# Mutations in a minibinder against a Parcubacteria SAM-dependent methyltransferase

The target was a SAM-dependent methyltransferase from the Parcubacteria group.

Target sequence: MKDHPSQKVKFLNLFGYTGVASLFALRAGAEVTHVDASKQTLNWGKENQKVSGLTDLPMRVIEDDVIKFLEREVKRGNKYDAIIMDPPKYGRGPKGETWKIEEMLPKLLSQVQKVLSDKPLFVILTSYATDSSPLSLGYALEQAMKNFRGETEVGELCLLEKSNKRNISLANTAVWSAK

Starting binder sequence: DDDDFSLSEEELEAFDDALEKLSSSSKESQVEGFRELKKPLASKGVSSRQLSNGFSVFYFFLKLNN

All structures and binding changes described here are computational predictions, not experimental observations.

## Helix 2 and the approach to helix 3

In round 1, introducing Val31→Leu + Val46→Phe + Arg49→Ile into the binder was predicted to lower its affinity sharply. The starting design remained the reference, the best design so far and the basis for the next round. In it, Val31 of helix 2 touched target Ile168, and loop residue Val46 touched target Val20. Arg49, in helix 3, formed a salt bridge with target Asp86 and lay against target Tyr128. The variant could not be placed with confidence. Isoleucine cannot form a salt bridge and phenylalanine needs more room than valine, so either may have contributed.

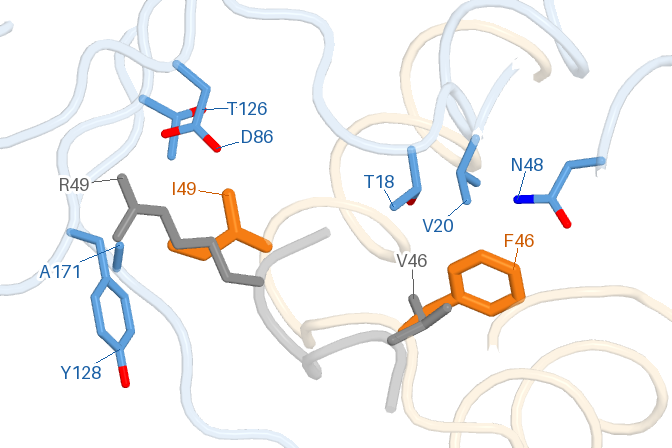
Arg49→Ile and Val46→Phe near target Val20, Asp86 and Tyr128, with old side chains in gray, new ones in orange and target residues in blue. In every panel, a dashed line is a polar contact in that particular model; the text follows the consensus of the predictions, so the two can differ.

For Leu41→Phe in round 2, the model expected binding to rise, and the variant became the reference. Leu41, in helix 2, had made no lasting contact, whereas the phenylalanine rested on target Leu23. The larger ring probably reached a hydrophobic surface that leucine could not. Elsewhere, binder Ser6 and Gln50 gained contacts with target Val51 and Val20, respectively, while several others were lost, including a hydrogen bond from the backbone of binder Phe5 to target Trp44.

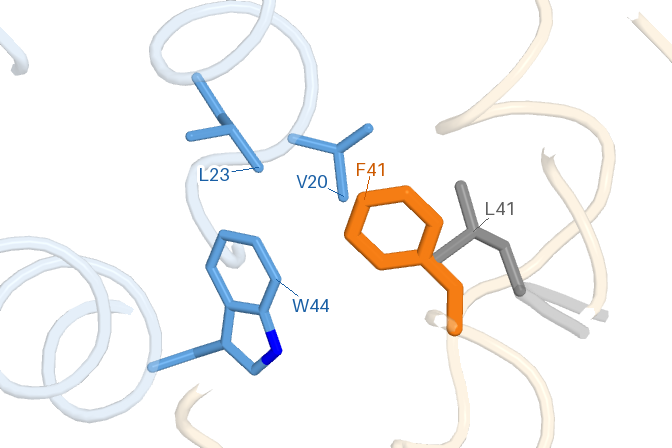
Leu41→Phe with target Val20, Leu23 and Trp44.

## Helix 3 and outlying positions

Given Ser56→Thr + Val57→Asp in round 3, the model expected greatly diminished binding, and the reference was kept. Both positions lay in helix 3. Ser56 had only grazed target Ile124 and Leu157, but Val57 had nestled among target Phe11, Ala25 and Ile84. No reliable binding mode emerged for the variant. Burying a carboxylate among nonpolar side chains is costly, which made Asp57 the likelier cause, although it was not tested alone.

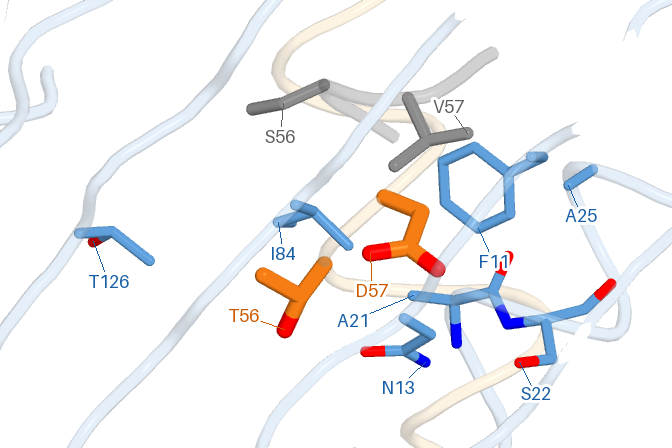
Val57→Asp and Ser56→Thr, with the variant laid onto the earlier design's pose, near target Phe11, Ala25, Ile84 and Thr126.

In round 4, introducing Leu12→Val + Asp16→Gly + Phe61→Tyr was predicted to weaken binding severely, so none was carried forward. In helix 1, Leu12 had touched target Ser52, and Asp16 had formed a salt bridge with target Arg27. Phe61, in helix 3, had filled a pocket lined by target Val9, Phe11, Ala25, Ala28, Ala30 and Phe122. The variant's position was uncertain, and several explanations were plausible. Glycine removes the charge and tends to destabilize helices, valine shortens the side chain, and tyrosine brings a hydroxyl to a nonpolar pocket.

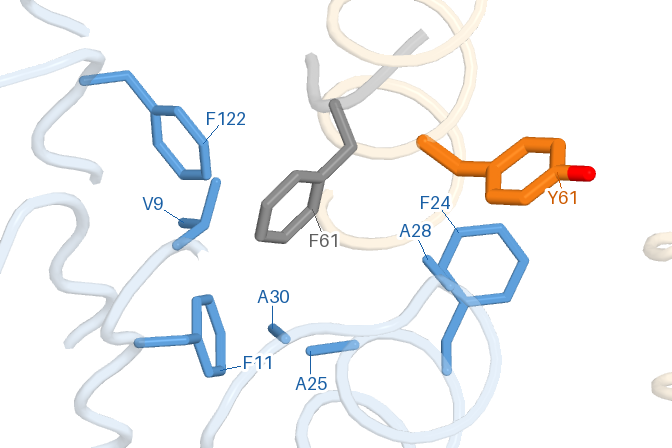
Phe61→Tyr with target Val9, Phe11, Ala25, Ala28, Ala30 and Phe122.

For Arg49→Gly + Asn66→Ala in round 5, the model expected binding to fall steeply, and the reference stood. Again no dependable complex was obtained. The C-terminal Asn66 had no stable contact to lose, whereas glycine at position 49 removed the side chain that engaged target Asp86 and Tyr128. Together with round 1, this suggested that the arginine was an anchor, though neither round isolated it.

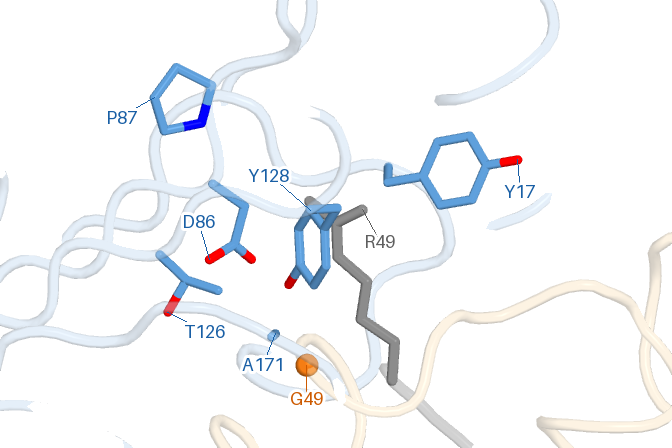
Arg49→Gly with target Asp86, Thr126 and Tyr128.

Given Lys44→Tyr + Phe60→Ser in round 6, predicted binding was much poorer, and both mutations were dropped. Loop residue Lys44 had not engaged the target consistently. Phe60, in helix 3, had covered target strand residues Phe122, Val175 and Ser177. The model could not settle on a placement for the variant, plausibly because a small polar serine left this largely hydrophobic surface uncovered.

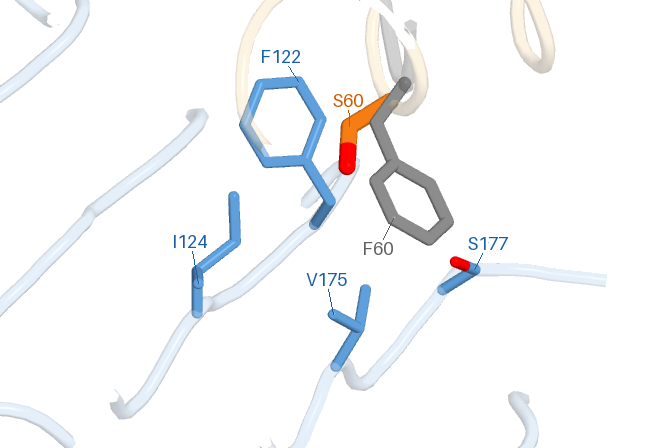
Phe60→Ser with target Phe122, Ile124, Val175 and Ser177.

In round 7, introducing Asp2→Ala + Leu7→Glu + Phe58→Tyr lowered the predicted affinity, leaving the reference unchanged. Position 2 had no persistent contact before or after. Leu7, also in the N-terminal loop, had brushed target Val51 and Ser52, which glutamate did not. Tyr58 retained the contacts of Phe58 with target Phe24 and Ala28. The binder shifted, its Phe5 losing target Trp44 and its Phe15 gaining target Ser52 and Leu54. These contacts did not single out a cause.

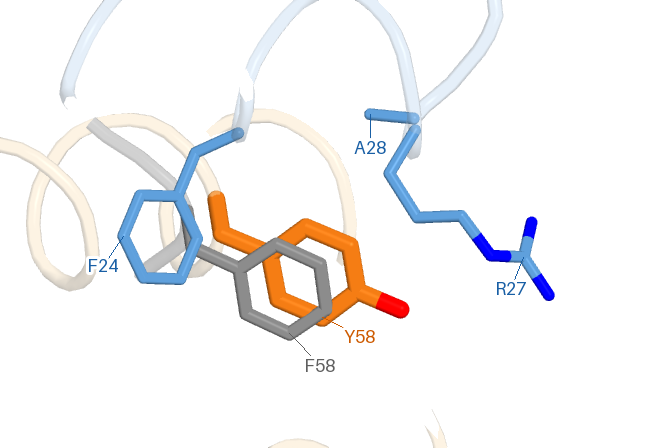
Phe58→Tyr with target Phe24, Arg27 and Ala28.

## The N-terminal loop

For Asp4→Met in round 8, the model expected binding to rise, and this variant became the reference. Asp4 had formed no stable contact. The methionine reached target Thr18, His34, Gln40, Thr41 and Leu42, while binder Leu12 gained target Leu54 and binder Ser6 lost target Val51. A flexible, uncharged side chain seemingly fitted a site that the short, charged aspartate had left unused.

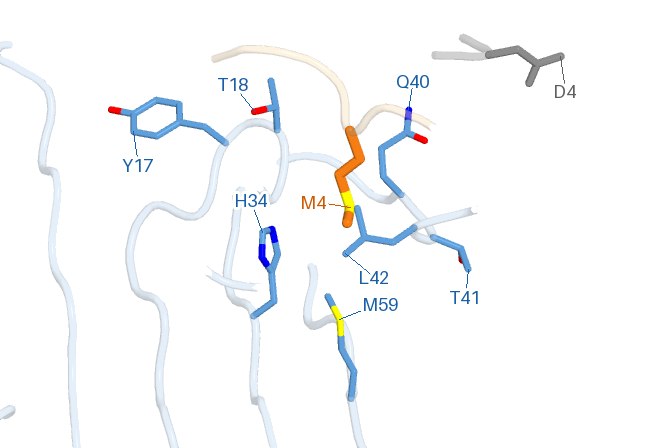
Asp4→Met, with the old binder laid onto the new pose, near target Thr18, His34, Gln40, Thr41 and Leu42.

## The three helices

Given Phe34→Tyr + Ser56→Leu + Phe60→Leu in round 9, the model expected improved binding, and all three entered the reference. In helix 3, Leu56 packed against target Ile124, which serine had scarcely reached. Leu60 kept target Phe122 and Val175 and traded Ser177 for Ile124. The binder moved, Tyr34 in helix 2 lost the contact that phenylalanine had made with target Ile168, and binder Val57 lost target Ile84. The paired leucines may have fitted the hydrophobic strands better, but their individual effects were unresolved. Read alongside round 6, the result suggested that position 60 needed a hydrophobic side chain, though not necessarily a ring.

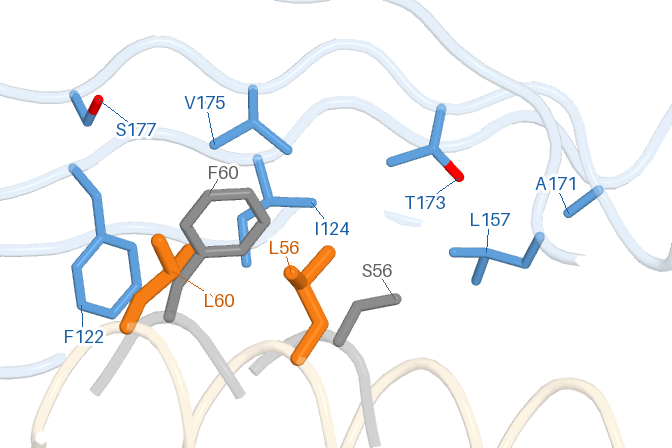
Phe60→Leu and Ser56→Leu with target Phe122, Ile124, Val175 and Ser177.

In round 10, introducing Val31→Ile left the predicted affinity about the same, and valine was retained. Val31 in helix 2 no longer had a steady partner in the reference. The slightly longer isoleucine touched target Asn164, and binder Leu56 gained target Val175. A nonpolar contact with a polar residue presumably offered little.

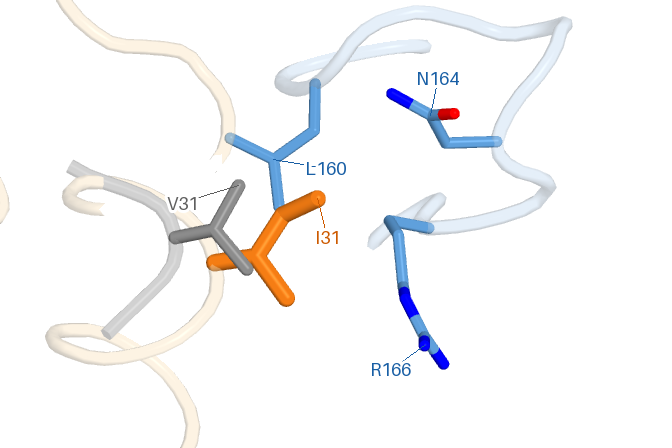
Val31→Ile with target Leu160, Asn164 and Arg166.

For Glu9→Lys in round 11, the model expected binding to hold, and the reference did not change. Neither side chain at this helix 1 position made a sustained contact, which probably explained why charge reversal was tolerated. A backbone hydrogen bond between binder Leu7 and target Gly45 disappeared without evident cost.

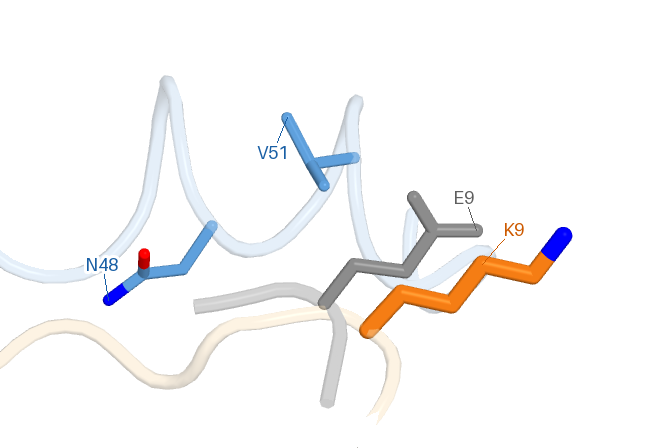
Glu9→Lys with target Asn48 and Val51.

## The N-terminal loop and contacts along the helices

Given Phe5→Val + Ser52→Asn in round 12, the model expected stronger binding, and the pair was adopted into the reference. Phe5 had packed against target Thr18, Val20, Leu42 and Trp44, with a main-chain hydrogen bond to target Asn43. Val5 instead used its backbone to bond with the backbone of target Thr18 and with target Trp44. Neighbouring Met4 gained packing against target His34, Leu42 and Met59. In helix 3, Ser52 had only skimmed target Leu170, whereas Asn52 met target Ile168. The smaller valine may have let the loop settle more closely, although the asparagine could also have contributed.

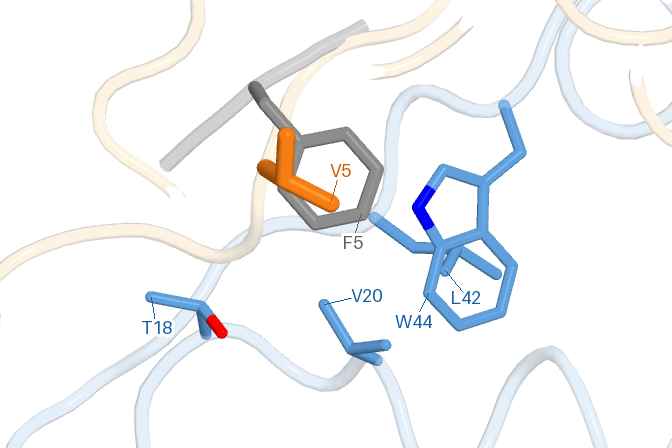
Phe5→Val with target Thr18, Val20, Leu42 and Trp44.

In round 13, introducing Val5→Thr was predicted to lower affinity, so valine stayed. Threonine kept the main-chain bond to target Thr18 and added a side-chain hydrogen bond to that residue's backbone, but the bond to target Trp44 was lost. Binder Met4 also lost target Gln40 and Val61, and binder Leu7 lost its bond to target Gly45. Because threonine and valine are similar in shape, the hydroxyl probably drew the loop into a less favorable arrangement. Neither the new hydrogen bond nor added helix 3 contacts with target Leu157 and Val175 compensated.

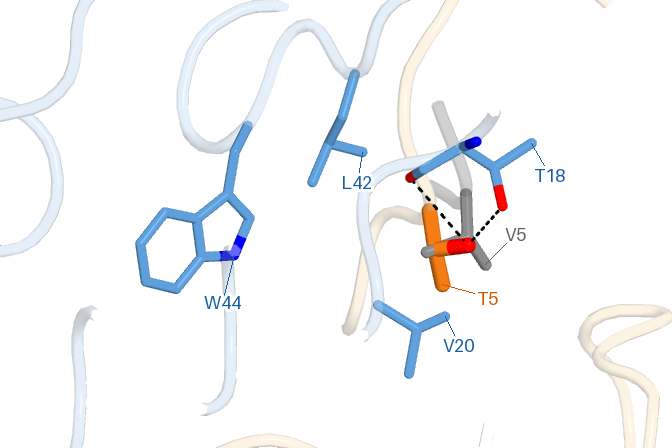
Val5→Thr with target Thr18, Val20, Leu42 and Trp44.

For Asp1→Thr + Gly54→Ile in round 14, the model expected binding to fall sharply, and the reference was retained. Asp1 had been in marginal contact with target Ser38, as had Gly54 of helix 3 with target Ala21 and Phe24. The variant yielded no trustworthy pose. Glycine can allow helices to approach closely, so a branched isoleucine may have collided with the target helix, though the terminal mutation could not be excluded as a cause.

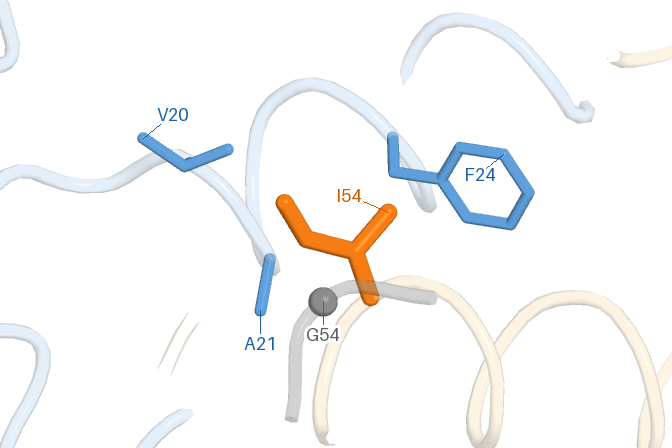
Gly54→Ile with target Val20, Ala21 and Phe24.

Given Met4→Trp + Phe15→Met + Tyr59→Met in round 15, the model expected greatly diminished binding, and none was kept. Met4 had contacted target Thr18, His34, Gln40, Leu42, Trp44, Met59 and Val61. Tryptophan retained only His34 and Met59 and added target Gly19. In helix 1, Met15 kept target Leu23 and Phe24 but lost Arg27. At binder position 59, methionine barely reached target Leu159, against which tyrosine had rested. The binder shifted, and its Val5 and Leu7 lost their hydrogen bonds to target Trp44 and Gly45. The rigid indole may have displaced the loop, with the loss of aromatic packing elsewhere adding to the cost.

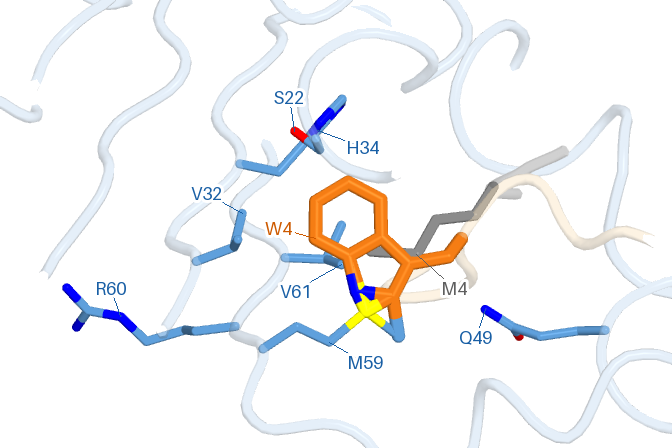
Met4→Trp, with the old binder laid onto the new pose, near target His34, Met59 and Val61.

In round 16, introducing Leu64→Ala kept the predicted affinity roughly level, and the reference stood. Leu64, at the end of helix 3, had touched target Leu121 and Phe122, while alanine retained only Leu121. Binder Leu60 and Phe61 gained target Val175 and Ala82, respectively, which may have offset the loss.

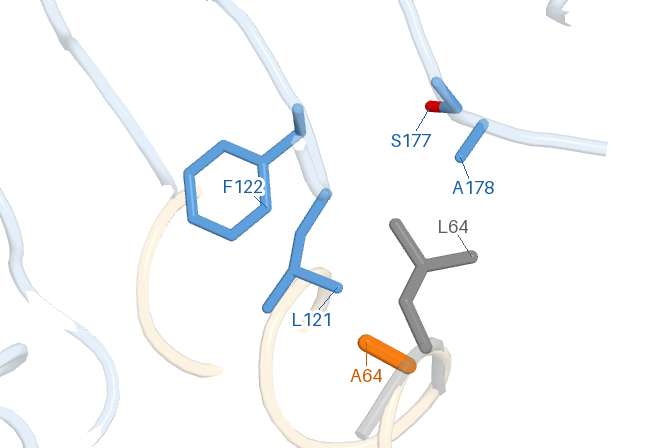
Leu64→Ala with target Leu121, Phe122, Ser177 and Ala178.

## The interface as a whole

The best design was the reference established in round 12, carrying Asp4→Met + Phe5→Val + Phe34→Tyr + Leu41→Phe + Ser52→Asn + Ser56→Leu + Phe60→Leu. It was predicted to bind far better than the starting design, with a confidently modelled interface in which binder Tyr34 did contact target Ile168.

Final binder sequence: DDDMVSLSEEELEAFDDALEKLSSSSKESQVEGYRELKKPFASKGVSSRQLNNGFLVFYLFLKLNN

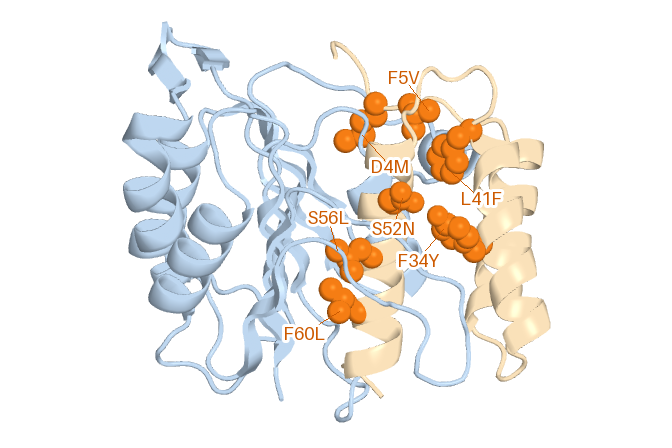
The final complex, with the target in pale blue, the binder in pale orange and side chains that differ from the start as orange spheres.

The predictions favored a hydrophobic face on binder helix 3, with Leu56 and Leu60 on target Ile124, Val57 against target Phe11 and Ala25, and Phe61 in the pocket between target Val9 and Phe122. Beside it, binder Arg49 and Asn53 supplied charged and polar partners for target Asp86. Target Leu23 and Phe24 were covered by nonpolar binder residues, including Phe15, Leu19, Leu37, Phe58 and the beneficial Phe41, while binder Asp16 paired with target Arg27. In the N-terminal loop, the model preferred flexible Met4 and small, nonpolar Val5, with backbone hydrogen bonds to target Thr18 and residues 43–45. Binder positions 9, 31 and 64 tolerated the single mutations tried.

The predictions disfavored threonine at binder position 5. With less certainty, because these mutations were tested only in combination, they also argued against removing Arg49 or Asp16, placing polar groups at positions 57, 60 or 61, and adding bulk at Gly54 or Met4.